Side-chain swaps in a nanobody against an archaeal SCP2 domain

The surface this nanobody covers is a mostly helical patch near the C-terminus of an SCP2 domain-containing protein from Candidatus Lokiarchaeota. Methionine, leucine and isoleucine side chains make up its middle, with lysine and arginine around the rim.

Target sequence: MSFPKTEVRRGFAGMLWMQMERLNRNDKFKELYKDAKLTILYNLTDQPYGALIIVDKGTINVKHVKNDKETLKNQKVDASMSCRAELFFVLGGGQMSKIRMMGKMLTGKLKIKGAKKMQELQKIMALLG

Starting nanobody: QVKLEESGGGLVQAGGSLRLSCAASGRTLRNYVVGWFRQTPGKERELVAAIDLITGSTHYADSVKGRFTISRDNAKSTVYLQMNSLKPEDTAVYYCAAINQKTYRQYWGPGTQVTVSS

The two are predicted to dock like this:
């Protein structure tokens, strides 16, 4: 018999994990991403912690990362999205049109690196329904 | 590479009209969102109007709704801003910007001055 493992996920990473952890029980996700390796950083510029989303061989994990330049610089990621926490919630809730999102990018309030890989994450998120 | 250049700015009396043009060279704008932004000294740039060149969908700031119209001519790789019923508070440098919807690459024009006198 094993005891349940508890992983501490500080800040936004904990909230994101609550939404995403069920992908590990989603047969379509497991089949589609069984050979995938993808690491994406959500950099919440006004928060003490951001989130690393790790897709590895049909599994997904979310870990917190300290919001400091040294720690963020040392993250090996395929893509990143940087903005204030409030904008993450608006985007995640589907409350912002594509035009308005592009406007935030044009004014520097939303920064995305690795657009192709970030769009792949959007496809993964869509599996949550 | 995409280069953007605004034209059509100038001095106009309140109540008048101007049409701004944003001409793109280098590439077509087929997969872009194009927006008009304006800035007065000491303030941040604000979005005025934008058009999604894939879908034709548009967006306007509340302060210009009903007065400004964004449109396009894809054959000329040009986006227009028709500005009617101009007010002194519309006085600003107007910038055209384009962002690629797939790569998020951004391009900005140098700006054109619009001055609306009382």
């Amino acid at each position: 018999m094993s005891f349940p493992k508890t992983e501490v996920r500080r800040g936004f990473a904990g909230m994101l994990w609550m939404q995403m952890e069920r992908l590990n029980r989603n047969d379509k996700f497991k089949e589609l991403y069984k050979d995938a390796k993808l690491t994406i950083l959500y950099n919440l510029t006004d928060q003490p912690y951001g989130a690393l989303i790790i897709v590895d061989k049909g599994t997904i994990n979310v870990k917190h990362v300290k919001n400091d330049k040294e720690t963020l610089k040392n993250q090996k990621v395929d893509a990143s999205m940087s903005c204030r926490a409030e904008l993450f919630f608006v985007l995640g809730g589907g409350q912002m049109s594509k035009i308005r999102m592009m406007g935030k990018m044009l004014t520097g309030k939303l920064k995305i690196k690795g657009a192709k890989k970030m769009q792949e994450l959007q496809k993964i998120m869509a599996l949550l329904g | 590479q995409v280069k953007l250049e605004e034209s059509g700015g100038g001095l106009v009396q309140a109540g008048g009209s101007l049409r701004l043009s944003c001409a793109a060279s280098g590439r077509t704008l087929r997969n872009y969102v194009v927006g008009w932004f304006r800035q007065t000294p000491g303030k941040e740039r604000e979005l005025v109007a934008a058009i999604d060149l894939i879908t034709g969908s548009t967006h306007y700031a509340d302060s210009v709704k009903g007065r400004f119209t964004i449109s396009r001519d894809n054959a000329k790789s040009t986006v227009y801003l028709q500005m009617n019923s101009l007010k002194p508070e519309d006085t600003a440098v107007y910038y055209c910007a384009a962002i690629n919807q797939k790569t998020y690459r951004q391009y900005w024009g140098p700006g054109t001055q619009v001055t609306v006198s009382s």

Numbering runs sequentially along each chain and follows no antibody scheme. All the structures and binding outcomes here are predictions, with nothing measured.

At the start, the binder's F37, A97, I99, Q106 and W108 surround the target's L106. The binder's Y104 lies among target M102, M105, I112 and A115, while CDR2 covers target I99 and R100. Both chains have an I99, so I always say whose is meant. Each round swaps binder residues in the baseline, the best design up to that point.

Round 1 tries Y107->N in CDR3, and the binder's predicted hold on the target is essentially unchanged. Neither the tyrosine nor the asparagine makes a lasting contact with the target, which probably explains why trading a large ring for a small amide matters so little. The baseline keeps its tyrosine.

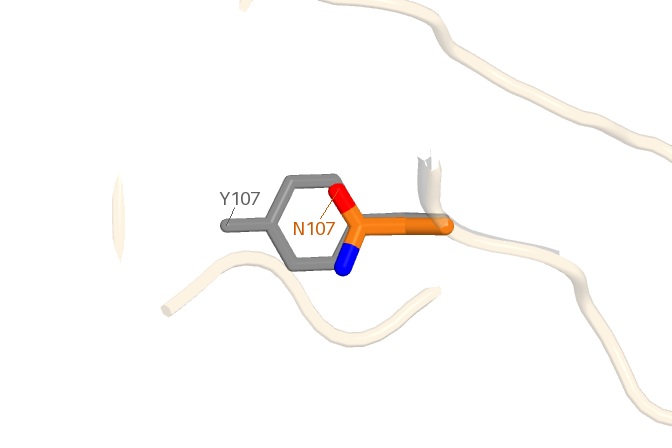
Close-up of Y107->N, with the old side chain gray and the new one orange; target residues are blue in these views, but none is near enough to be drawn here. Only one of the repeated predictions is pictured each time, with dashes for its possible hydrogen bonds; the discussion ignores those that don't recur across predictions.

Round 2 combines Q101->E, Y104->L and Q106->K, all in CDR3, and together they help predicted binding. The binder's Q101 only brushes target K98, M102 and Q119, whereas the glutamate settles against K98 and forms a salt bridge. The binder's D52 now pairs with that lysine too. Leucine at 104 touches the same hydrophobic residues as the tyrosine. Lysine at 106, like the glutamine, lies along target L106 and hydrogen-bonds to the backbone of target M105. The new charge pairing is a tempting explanation, but this round cannot divide the credit among the swaps. All three enter the baseline.

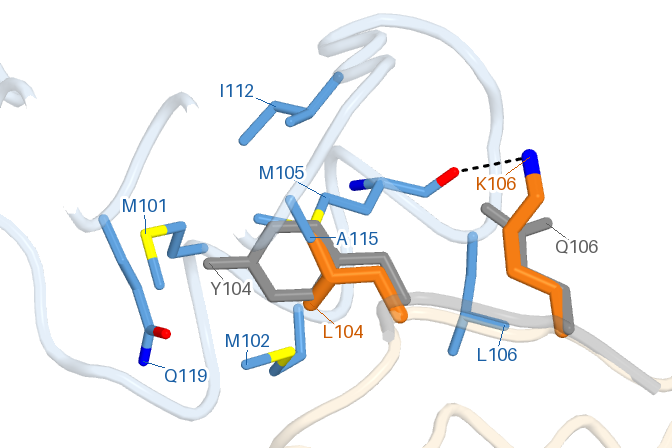
Y104->L and Q106->K, shown with target M101, M102, M105, L106, I112, A115 and Q119.

In round 3, for the binder carrying I99->L in CDR3, the modelled association is strongly disfavored relative to the baseline. The leucine still meets target M102, M105 and L106, and the visible loss is nearby, where the binder's L104 comes away from target M102. That hardly accounts for so large a drop. Isoleucine branches next to the backbone and leucine a carbon farther out, so I suspect the exact shape here sets how CDR3 sits on the helix. Isoleucine stays.

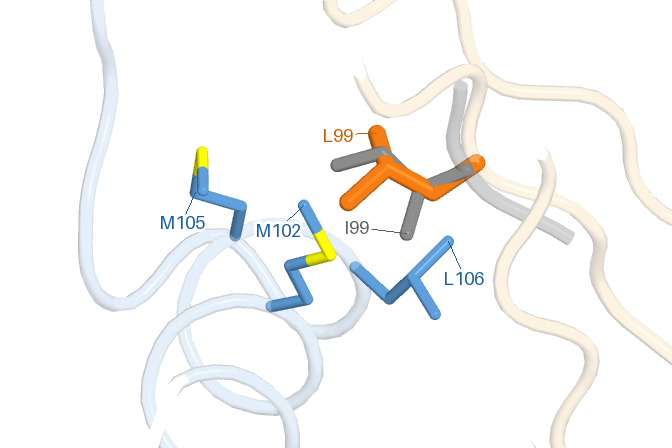
The binder's I99->L beside target M102, M105 and L106.

Round 4 makes A97->L at the base of CDR3, and predicted recognition of the target is far poorer than in the baseline. The alanine's methyl group rests against target L106. With leucine there, the binder cannot be placed reliably, so there are no new contacts to read. Most likely the space around target L106 is already full and cannot take extra carbons, however hydrophobic. The swap is dropped.

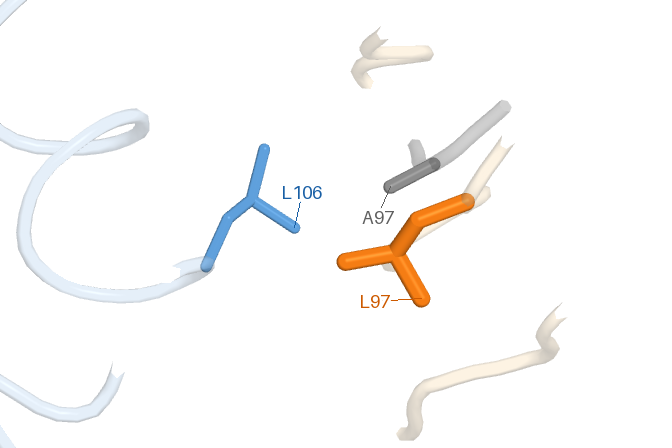
A97->L next to target L106.

After I99->F in round 5, the binder is expected to bind more loosely. The ring keeps target M102 and M105 and reaches M101, but gives up L106. Elsewhere the binder's V33 picks up target K98, and its F37 picks up target M102 and G103. Meanwhile the binder's D52 leaves target I99, its H59 leaves target R100, and its L104 leaves target M102. It looks as though the bulky ring shifts the whole binder, and the new contacts do not repay the lost ones. The baseline stands.

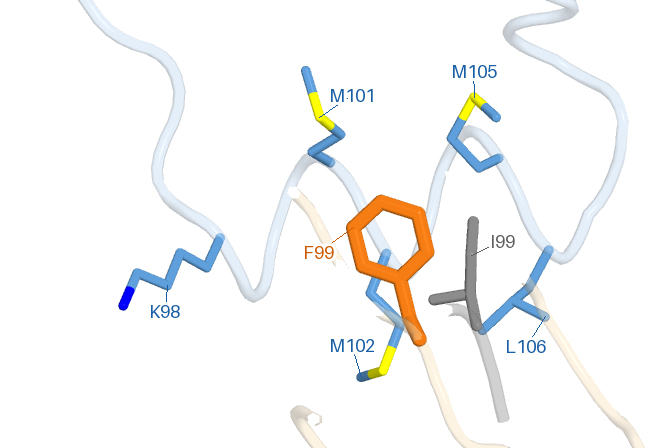
The binder's I99->F with target K98, M101, M102, M105 and L106.

In round 6's K106->I variant, the predicted hold on the target is much weaker, and no trustworthy arrangement of the complex emerges. The baseline's lysine does two jobs, running its carbon chain along target L106 and hydrogen-bonding to the backbone of target M105. An isoleucine side chain could plausibly do the first, but it has no donor for the second. Lysine is kept.

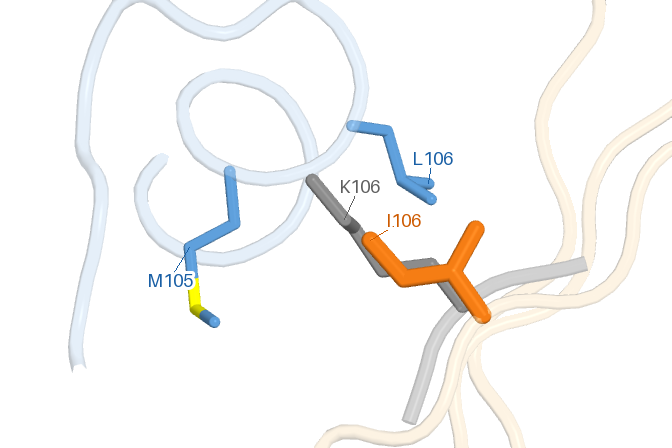
K106->I near target M105 and L106.

Round 7 tests S57->R in CDR2 with A97->P and K106->T in CDR3, a combination that badly hurts predicted binding. Again the docking is too uncertain to interpret. In the baseline, the binder's S57 just grazes target I99, while its A97 and K106 both touch target L106. Proline could distort the backbone at 97, threonine may be too short to reach target M105, and arginine brings positive charge toward an already basic rim. Any of these could be responsible, and none is carried forward.

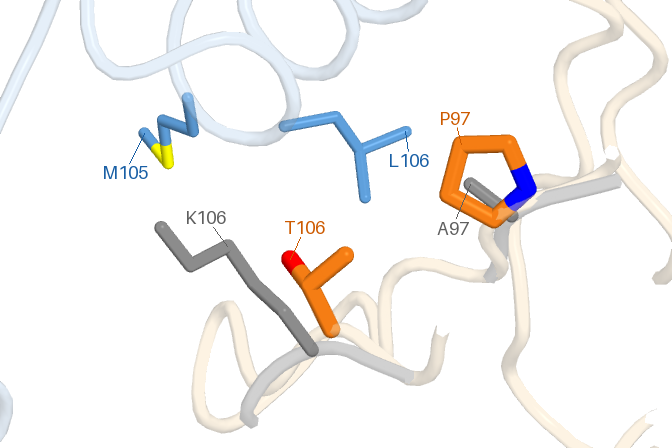
K106->T and A97->P by target M105 and L106, with the variant laid onto the earlier design's pose.

For the binder carrying D52->S in CDR2, in round 8, the computed association is heavily disfavored. The aspartate forms a salt bridge with target K98 and leans on target I99. The serine variant yields no dependable model of the complex. Serine is shorter and uncharged, so I infer that the carboxylate helps anchor this end of the interface, in a way the binder's E101 cannot cover alone. Aspartate remains.

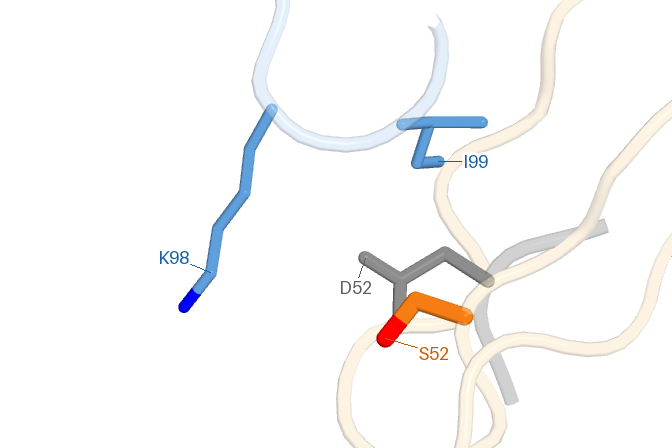
D52->S alongside target K98 and I99.

Round 9 brings V33->Y in CDR1, and modelled recognition is poorer than in the baseline. The valine touches only target M102, while the tyrosine spreads across target K98, I99 and M102. In the process the binder's D52 loses both its salt bridge to target K98 and its contact with target I99. The ring seems to crowd out the aspartate, a cost that fits round 8. Valine is retained.

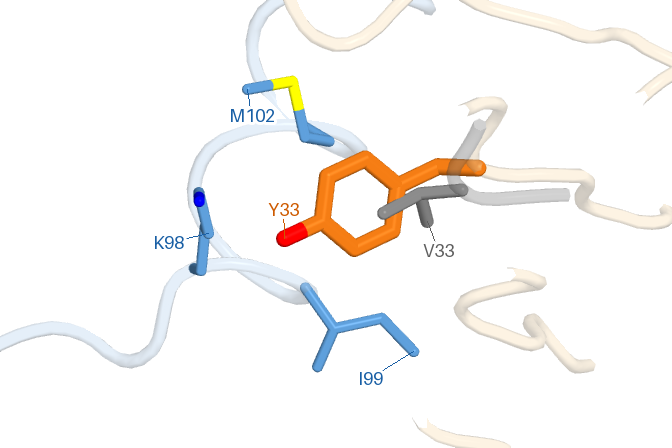
V33->Y with target K98, I99 and M102.

After A50->G in CDR2, in round 10, the binder is predicted to bind much more tightly. Alanine and glycine alike only skim target I99, and the gains appear elsewhere. The binder's V33 now reaches target I99, its F37 reaches target G103, and its W108 reaches target T107. My reading is that removing a methyl group lets the helix settle closer to the whole face of the nanobody, although glycine's backbone freedom may also contribute. G50 joins the baseline.

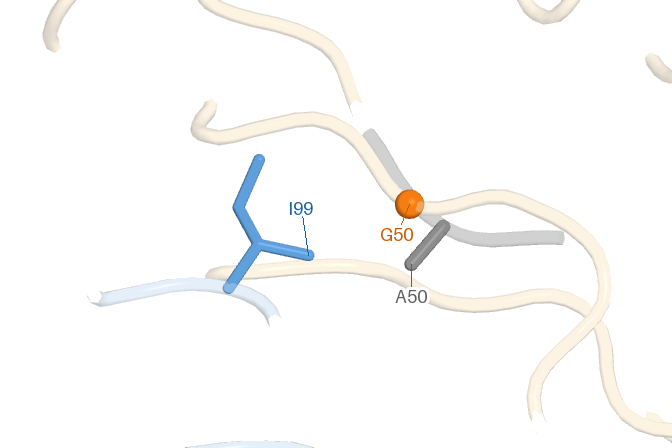
A50->G near target I99.

Round 11 puts R30->S and V33->T in CDR1 together with G50->A, and the predicted hold on the target is far weaker. Binder residue 30 has no persistent contact as either arginine or serine. Threonine at 33 keeps target M102 but not target I99, the binder's F37 lets go of target G103, and its W108 lets go of target T107. These are the very contacts that arrived with glycine, so the restored methyl is the main suspect, though the swaps are not separated here. The baseline is unchanged.

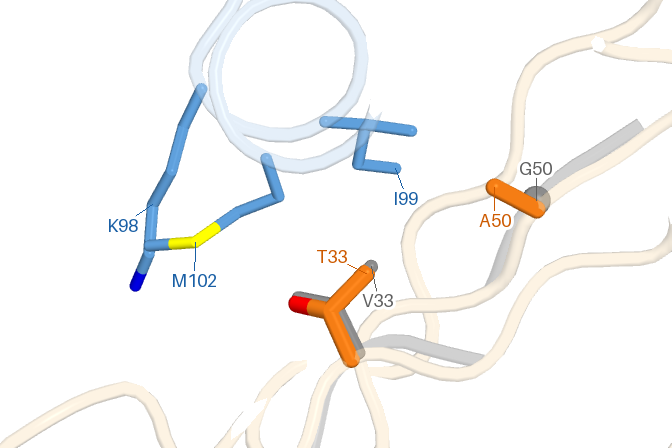
V33->T and G50->A, shown with target K98, I99 and M102.

Round 12 evaluates L104->Y, which helps computed binding. Both side chains lie among target M102, M105, I112 and A115, but with tyrosine the binder's K102 regains a backbone hydrogen bond to target Q119 that the starting design had. The broad, rigid ring probably fills this hollow better and holds the loop where that bond can form. It also suggests that round 2 gained in spite of its leucine, although the background now differs. Tyrosine returns to the baseline.

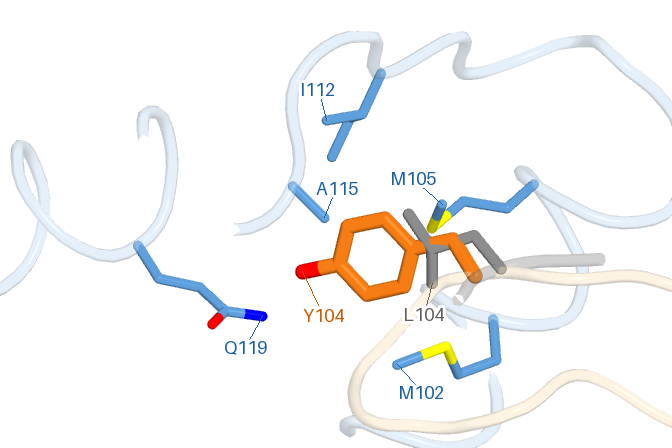
L104->Y among target M102, M105, I112, A115 and Q119.

In round 13, for the binder carrying V33->T alone, the predicted association is about on par with the baseline. Threonine has nearly the shape of valine and keeps both target I99 and M102, while the binder's E101 adds a contact with target M102. Size appears to matter more here than strict hydrophobicity, and the threonine now looks an unlikely cause of the drop in round 11. With no clear gain, valine stays.

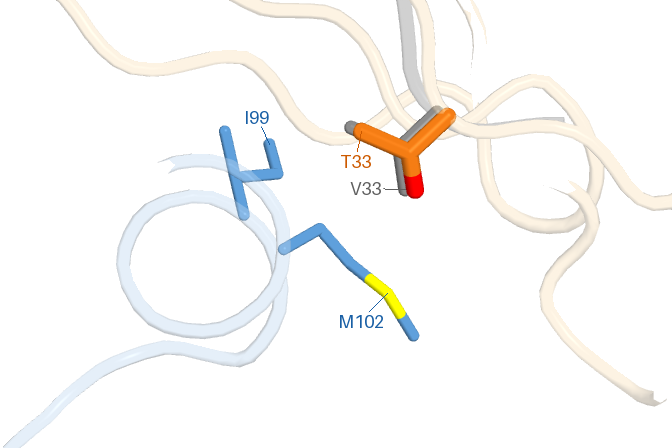
V33->T against target I99 and M102.

Round 14 repeats K106->I on the current baseline, and predicted recognition is poorer. This time there is a model to read. Isoleucine still touches target L106, but the hydrogen bond to the backbone of target M105 is gone, and the binder's W108 loses target T107. Glutamine and lysine both make that bond, which suggests the position needs a long side chain with a donor at its tip. Lysine stays in place.

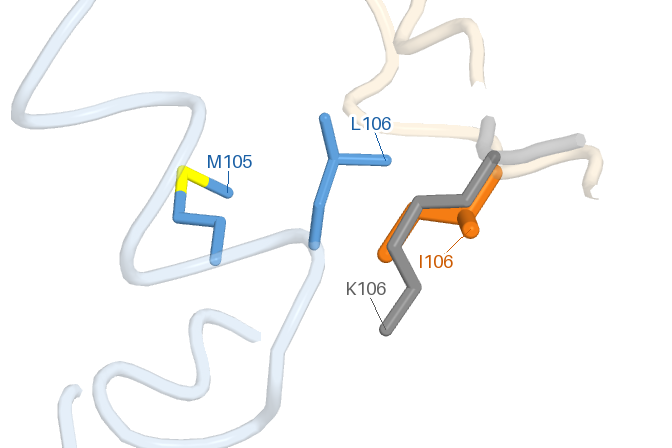
K106->I with target M105 and L106.

After I99->M in round 15, the binder is expected to bind more loosely. Methionine keeps target M102 and M105 but loses L106. Leucine, phenylalanine and methionine all fall short here, and leucine does so with the same partners as isoleucine, so hydrophobicity alone is evidently not enough. A compact side chain branched near the backbone seems to fit best, and the baseline keeps it.

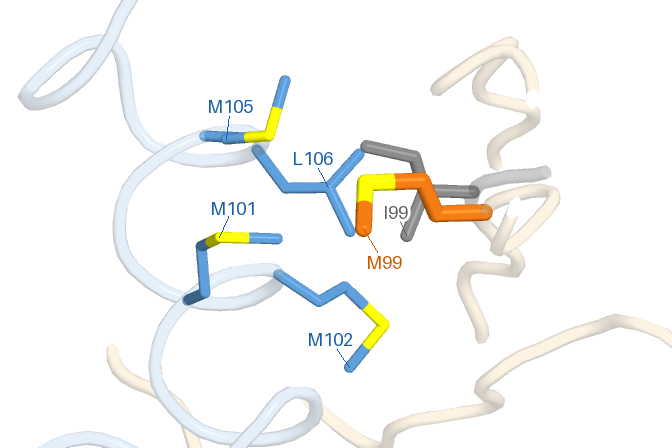
The binder's I99->M beside target M101, M102, M105 and L106.

In round 16's Y104->M variant, the modelled hold on the target is weaker. Methionine still meets target M102, M105 and A115 but misses I112, and the binder's K102 loses its backbone hydrogen bond to target Q119. That bond is also absent with leucine, which supports the idea that the ring braces the loop as well as filling the hollow. Tyrosine is kept.

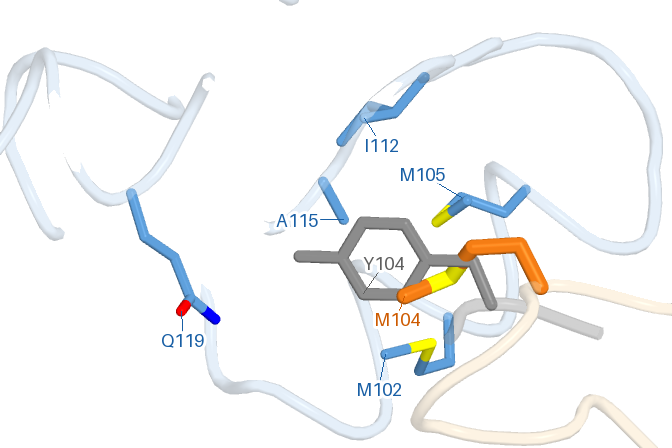
Y104->M with target M102, M105, I112, A115 and Q119.

Round 17 tests S57->D in CDR2, which neither helps nor hurts predicted binding to any clear degree. Like the serine, the aspartate only grazes target I99, and it finds no salt bridge. Negative charge apparently earns little on this basic rim unless it is placed to meet a partner. The baseline keeps serine.

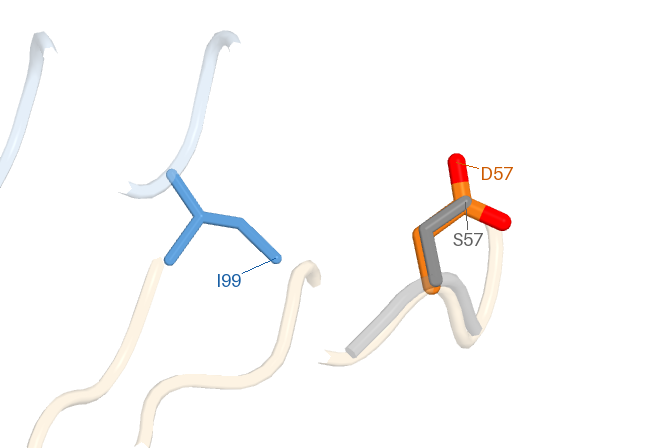
S57->D near target I99.

The best design overall is the baseline from round 12. It differs from the start by A50->G, Q101->E and Q106->K, is predicted to bind far better, and has a confidently modelled interface.

Final nanobody: QVKLEESGGGLVQAGGSLRLSCAASGRTLRNYVVGWFRQTPGKERELVAGIDLITGSTHYADSVKGRFTISRDNAKSTVYLQMNSLKPEDTAVYYCAAINEKTYRKYWGPGTQVTVSS

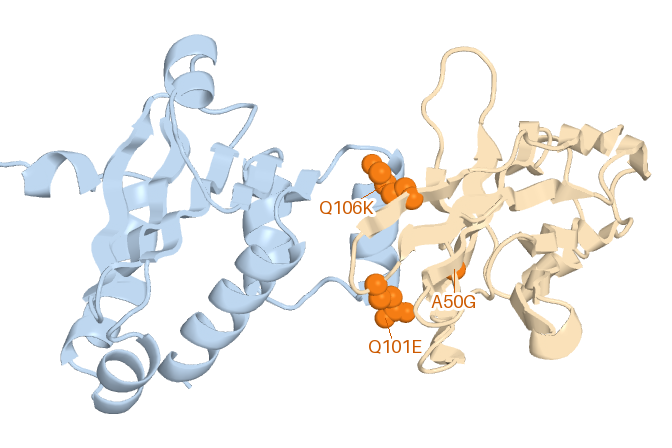
The whole final complex, with the target pale blue, the binder pale orange and the side chains that differ from the start as orange spheres.

What the predictions favor against this target is a close hydrophobic fit over its M102, M105 and L106, secured by polar contacts at the edges. In the binder, that means isoleucine at 99, a small alanine at 97 and tyrosine at 104. Glycine at 50 seems to make room for the helix, and a compact valine or threonine suits 33. Position 106 wants a long hydrogen-bond donor, such as lysine, that can reach the backbone of target M105.

At the rim, the models favor aspartate at binder position 52 facing target K98. The binder's E101 pairs with the same lysine, though its contribution is never isolated. The framework's F37 and W108 cover target L106 and T107, its E44 pairs with target K109, and H59 in CDR2 lies over target I99 and R100, but none of these is tested by a swap. Binder positions 57 and 107 tolerate the single swaps tried. The changes to avoid are added bulk at 33, 50 or 97, a reshaped side chain at 99, an aliphatic stand-in for the ring at 104, and loss of the acid at 52 or the donor at 106.